# Antibody mutations against ferrous iron transport protein A

Target, ferrous iron transport protein A: MTLRDIKIGGKCKISCIKLRDDTARRLEMLGLTQKTPVQLLNKKKSGAVIVKVRGTRFAFGREIAEGIEVSED

Starting antibody Fv, with heavy (HC) and light (LC) chains each numbered sequentially: VH: QVQLPESGPRLVKPSETLSLTCSVSGESISSGDHNYTWIRQHPGKGLEWIGNILSPRFIDYSPSLKTRLTISIDTSKNQFYLRLNSATAADTAVYYCARSGITLDDKSNDLTRNVVWGQGTTVTVSS VL: DIVMTQSPLSLPVTPGEPASISCRSSQSLLVSSRIAALDWYLQKPGQSPQLLIYLLSNRASGVPDRFSGSGSGTYFTLKISRVEAEDVGVYYCMQTLEDPHTFGQGTKVEIK

Predicted structure:
């Protein structure tokens, strides 16, 4: 399941990042790695998501959100 | 292009409610894209995070203010609000509204820190 | 709450020379081996705060490369390689590791 599959308000953990290498490394530099807890705050019709990671709020587009595999809490 | 002017009374009597409005222009609050924040700056002191709102469902409050504090949103007016009950002299500050968050763009892989601050409004709590 | 402590509180500078501001946190801000949840802001006289650095070392859009951030899990430094007159104001560190976000007390940078 991907980050896009999580219900609004749902909590999950990153299991794997399936994106091209430069994007995956960018996410790792931002602290989004395996087992990182994530809370989904919003999903847009475009496919973008808004998430909370610790105290930081991120917006990811559809392709990025579909490439972040997660396990539901 | 995005602007966040704060407005409200400049003088509040002790024990009364401090009420402020942040009017958002250049974007729609109802889009749900952005995290809107209240921050205050005390005279001669540093900045204090008050709380934030993404939607009526996702509101965060500073624990030290939580018992007196309400943050709310009116999407039809494109505004969000701060109410702080039982004001004291310690609540005298410049109050800022802000927008925050980090965006990673799908196509460009560009990283953007989405921070915009209002110009600030001074509120004095005094008899 | 995570306490942020800045040093120095006042920093007179000469244009063209380097400047350095430090910030300590009451607990580790590490989010990964190279990244900490630590931002730097500048509040120029009469203005709202503006973001300089986020997540330890990332420069915000439009911020000149003379500004750099670095640090460990609890000790952080903002460096200005060559101070310019427009760099005066109050600098704040802020942690974003957990709510409530908390700021250092500020460092006032002014021309000698």

All structures and binding effects described here were inferred by computation, not observed in experiments.

## HC D106→I

HC D106→I was disfavored by the calculation. In CDR-H3, the aspartate had hydrogen-bonded to the backbone of target R62, E63 and I64, at the start of a helix. Isoleucine lay against E63 and I64 but could not make those bonds. They probably outweighed any repulsion between the aspartate and E63, since exposed amides at a helix's beginning suit a carboxylate.

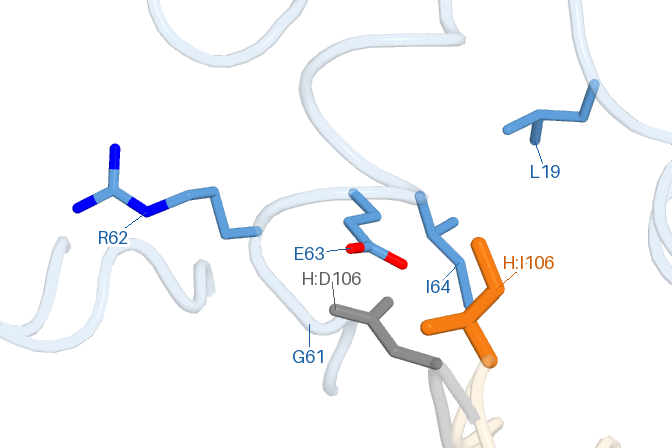
HC D106→I near target G61 to I64, with the old side chain gray, the new one orange and target residues blue. In every panel, a dashed line is a polar contact in that particular model; the text follows the consensus of the predictions, so the two can differ.

## HC N52→F

HC N52→F was predicted to weaken binding. The CDR-H2 asparagine had only grazed target R57. Phenylalanine made fuller contact, but the salt bridge between HC D60 and that arginine disappeared, suggesting that the ring had disrupted a more valuable interaction.

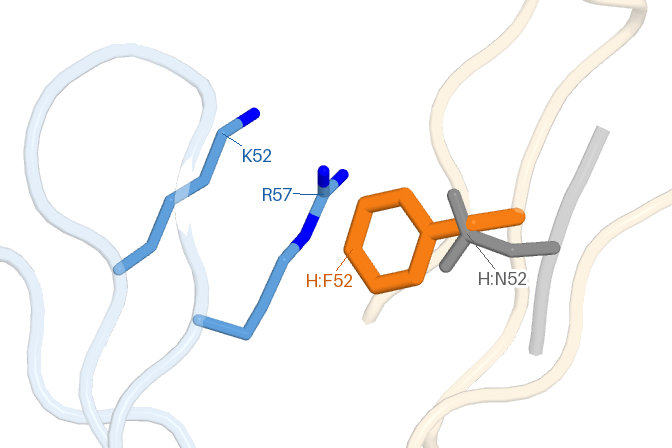
HC N52→F with target K52 and R57.

## HC I102→L

HC I102→L left predicted binding essentially unchanged, and isoleucine was retained. Both residues rested against target T56 and F58 and formed main-chain hydrogen bonds with R57 and A59. This pairing of CDR-H3 with a target strand apparently tolerated either side-chain shape.

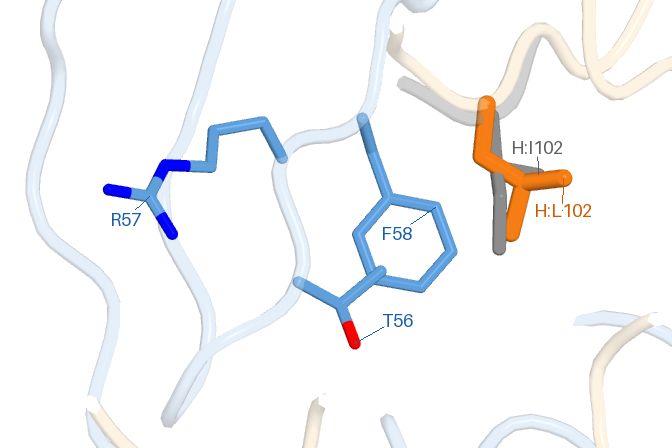
HC I102→L beside target T56, R57 and F58.

## HC S31→Y + HC D106→K

The calculation strongly disfavored HC S31→Y + HC D106→K. The CDR-H1 serine had been at the fringe of target N42 and K44, while the aspartate had capped the helix. The mutant could not be placed reliably, so its contacts offered no explanation. Lysine would be a poor partner for backbone amides, but neither mutation could be singled out.

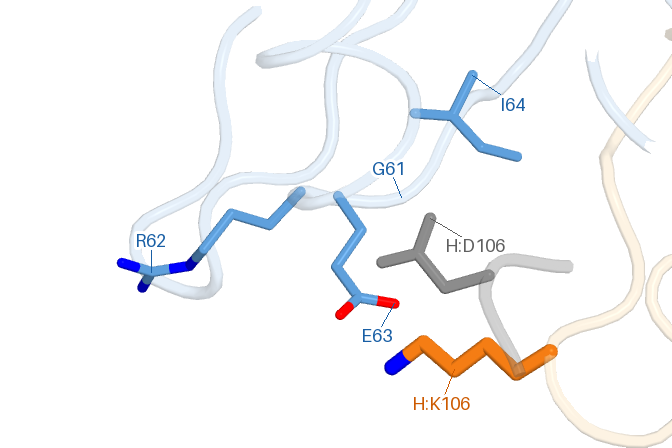
HC D106→K near target G61 to I64, with the mutant superimposed on the earlier design's pose.

## HC S55→P

HC S55→P was predicted to strengthen binding, and this mutant became the working design. Neither residue at this CDR-H2 position made lasting contact with the target, and HC R57 lost its hydrogen bond to the backbone of target I8. The contacts therefore did not explain the gain. Proline may have stiffened the loop in a useful conformation.

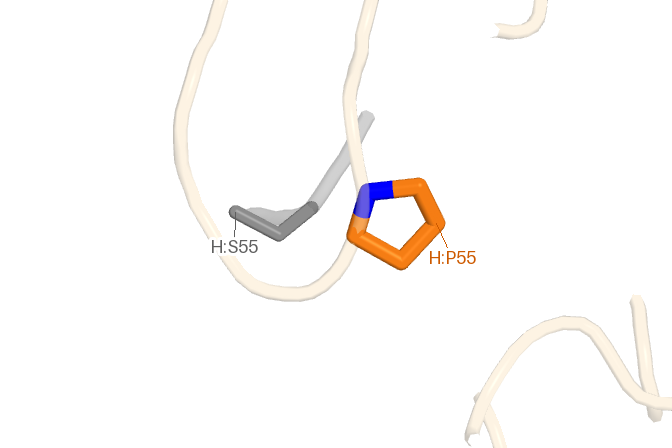
HC S55→P, with no target residue near enough to be shown.

## HC L111→Y

With HC L111→Y, predicted binding weakened. The CDR-H3 leucine had leaned on target L30, and tyrosine reached R26 as well. However, HC L104 lost contact with R26, and HC D106 lost a hydrogen bond to the backbone of target G61. The larger ring may have unsettled the rest of the loop.

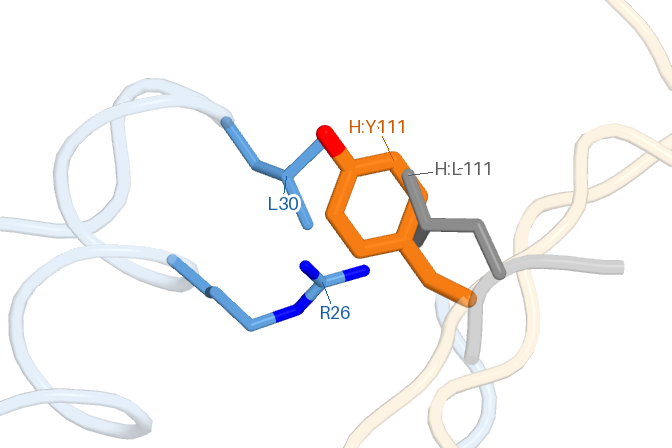
HC L111→Y against target R26 and L30.

## HC D60→M

HC D60→M was strongly disfavored by the calculation. The CDR-H2 aspartate had formed salt bridges with target K52 and R57, whereas methionine merely brushed K52. The likely cost was leaving these neighboring positive charges without one of their acidic partners.

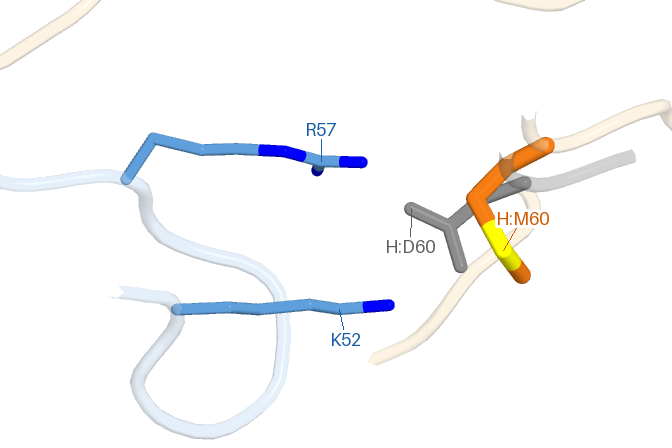
HC D60→M facing target K52 and R57.

## HC T103→I + LC V31→A

The combination HC T103→I + LC V31→A was predicted to weaken binding. The CDR-H3 threonine had sat against target A59, which isoleucine scarcely reached. In CDR-L1, valine had covered target G31 and R54, while alanine only skimmed L30 and G31. Both sites loosened, and either could have accounted for the result.

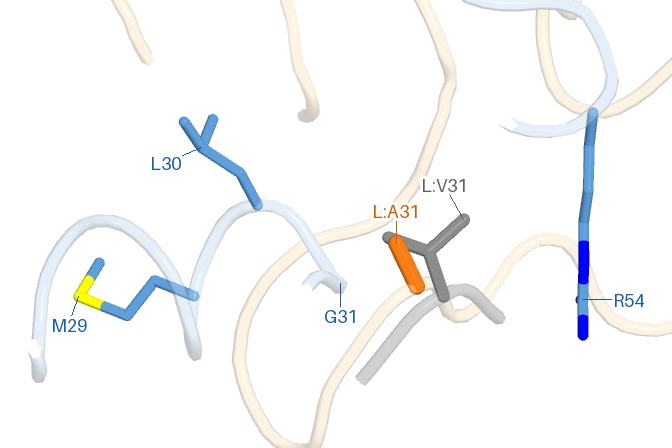
LC V31→A near target M29, L30, G31 and R54.

## HC D106→V + LC S32→N

A large loss of binding was predicted for HC D106→V + LC S32→N. Valine touched target I64 but gave up the aspartate's hydrogen bonds, by then directed at the backbone of G61, R62 and E63. In CDR-L1, asparagine exchanged the serine's contacts with target M29 for a bond to the backbone of E28. The valine's behavior echoed that of isoleucine earlier, although this mutant could not apportion the loss.

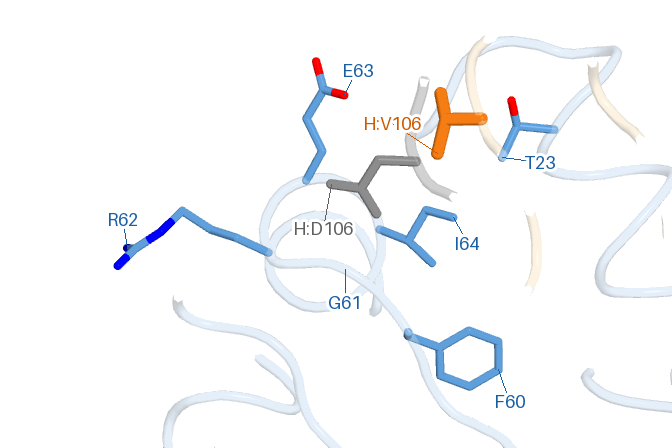
HC D106→V among target T23 and F60 to I64.

## LC I35→T + LC E98→Q

The calculation favored LC I35→T + LC E98→Q, and both mutations were carried into the working design. In CDR-L1, isoleucine had rested on target M29, and threonine instead hydrogen-bonded to its backbone. In CDR-L3, glutamate and glutamine alike lay at the margin of target G55. The new bond was a plausible source of the gain, but removing the negative charge might also have helped.

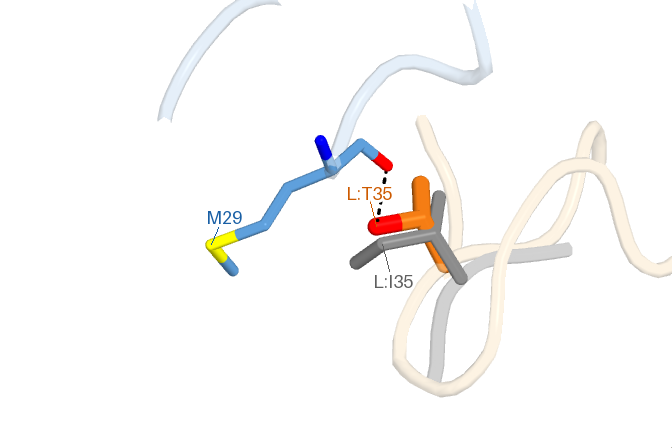
LC I35→T beside target M29.

## HC D60→N

HC D60→N was predicted to weaken binding greatly. Asparagine preserved the aspartate's approximate shape, yet the salt bridges to target K52 and R57 vanished, leaving only a glancing contact with K52. Together with the methionine mutant, this pointed to negative charge as the property this position needed.

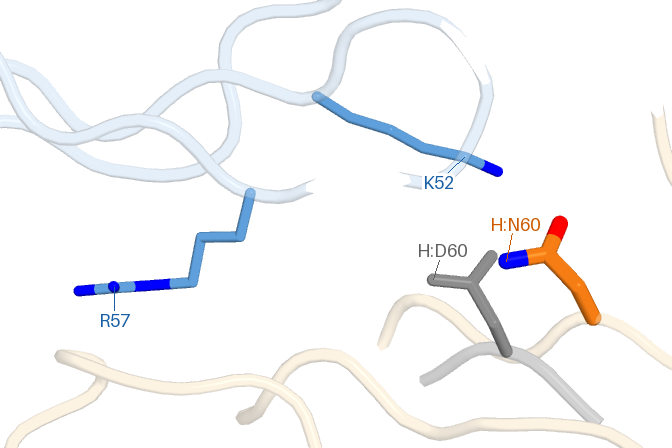
HC D60→N with target K52 and R57.

## HC I102→L + HC L104→I

HC I102→L + HC L104→I was disfavored by the calculation. Position 102 kept its contacts. At position 104, leucine had nestled among target R26, L27, F60 and I64; isoleucine kept F60 and I64 but exchanged R26 and L27 for L30. Because HC I102→L alone had been neutral earlier, the loss probably arose at 104, where branching nearer the backbone may have fitted the pocket less well.

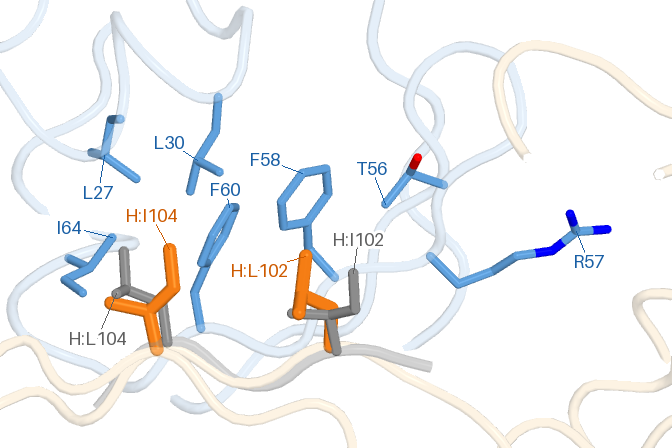
HC I102→L + HC L104→I among target L27, L30, T56, R57, F58, F60 and I64.

## HC S108→T

The calculation was indifferent to HC S108→T, so serine stayed. Neither side chain engaged the target consistently from this part of CDR-H3, and the extra methyl group presumably had little to gain or disturb.

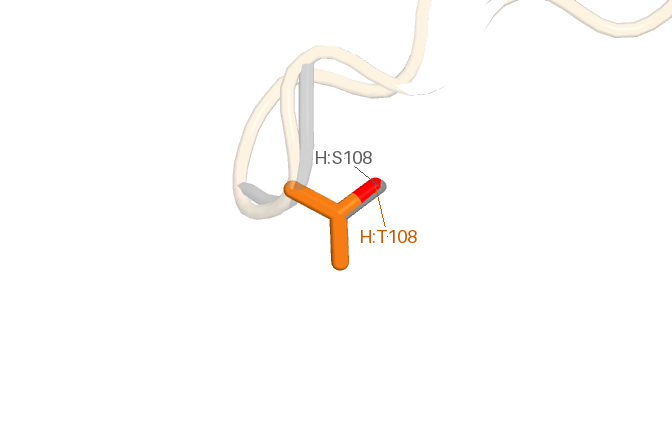
HC S108→T, with no target residue within drawing range.

## HC G101→Y

Weaker binding was predicted for HC G101→Y. The CDR-H3 glycine had made only marginal contact with target R57, and tyrosine spread across R57 and A59. Meanwhile, HC T103 came away from A59, and HC D106 from target I64. The added bulk, or the loss of glycine's backbone freedom, may have shifted the loop.

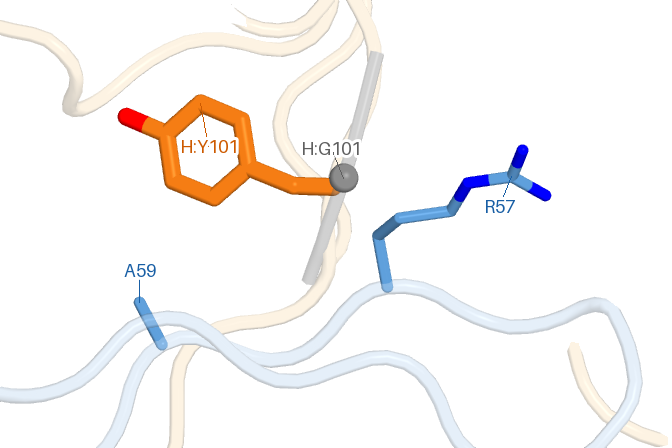
HC G101→Y against target R57 and A59.

## LC S32→N

LC S32→N on its own was disfavored by the calculation. Serine had both touched target M29 and hydrogen-bonded to its backbone, whereas the longer asparagine again bonded to the backbone of E28. The short hydroxyl side chain seemed better matched to this helix end. This mutation may thus have contributed to the larger loss predicted when it accompanied HC D106→V.

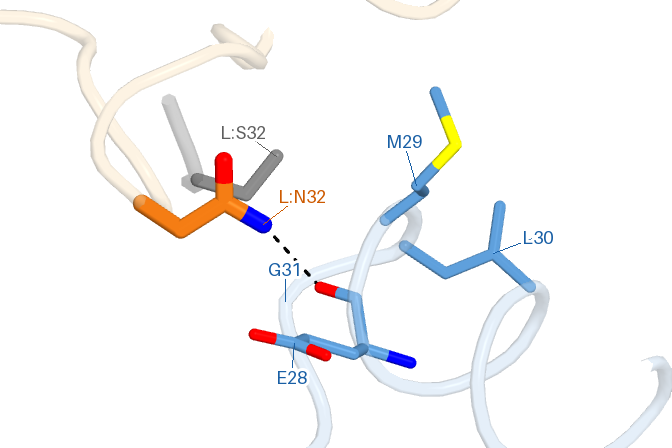
LC S32→N near target E28, M29, L30 and G31.

## LC T35→G + LC H101→Y

LC T35→G + LC H101→Y was predicted to weaken binding sharply. Glycine gave up the threonine's hydrogen bond to the backbone of target M29. In CDR-L3, tyrosine kept the histidine's bond to the backbone of target G55 but not that to R57, and LC D99 also lost its salt bridge with R57. Polar contacts suffered at both sites, so the loss could not be assigned to either mutation.

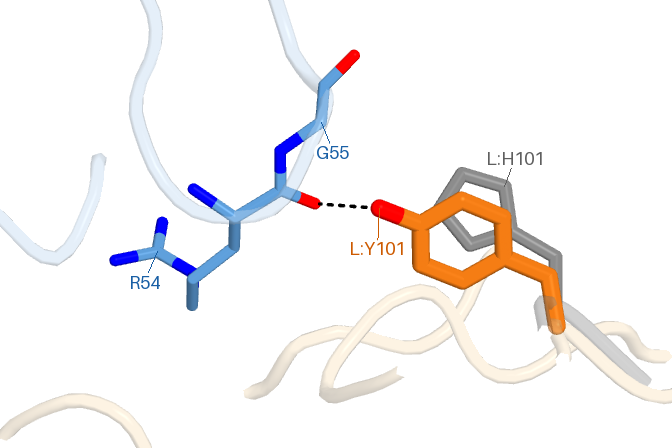
LC H101→Y near target R54 and G55, with the previous binder superimposed on the new pose.

## The final design and the target's preferences

The best design carried HC S55→P + LC I35→T + LC E98→Q. The calculation strongly favored it over the starting antibody, with moderate confidence in the modelled interface.

Final sequence: VH: QVQLPESGPRLVKPSETLSLTCSVSGESISSGDHNYTWIRQHPGKGLEWIGNILPPRFIDYSPSLKTRLTISIDTSKNQFYLRLNSATAADTAVYYCARSGITLDDKSNDLTRNVVWGQGTTVTVSS VL: DIVMTQSPLSLPVTPGEPASISCRSSQSLLVSSRTAALDWYLQKPGQSPQLLIYLLSNRASGVPDRFSGSGSGTYFTLKISRVEAEDVGVYYCMQTLQDPHTFGQGTKVEIK

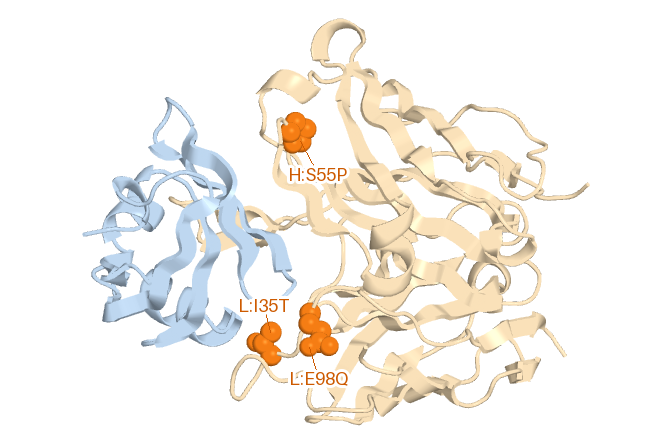
The final complex, with the target pale blue, the binder pale orange and side chains that differ from the start as orange spheres.

The predictions favored a binder that met target K52 and R57 with negative charge, above all through aspartate at HC 60, with LC D99 and LC H101 completing the modelled polar network. They also favored aspartate at HC 106 to cap the helix beginning at target R62, despite the nearby E63.

Along the target strand from R57 to A59, CDR-H3 paired through its backbone, accepting isoleucine or leucine at HC 102 but apparently preferring leucine in the pocket at HC 104. Small hydroxyl side chains at LC 32 and probably LC 35 suited the backbone of target M29, and proline was favored at HC 55 without touching the target.

The predictions argued against removing either HC aspartate and against aromatic rings at HC 52, 101 and 111, where added contact came at the expense of neighboring interactions.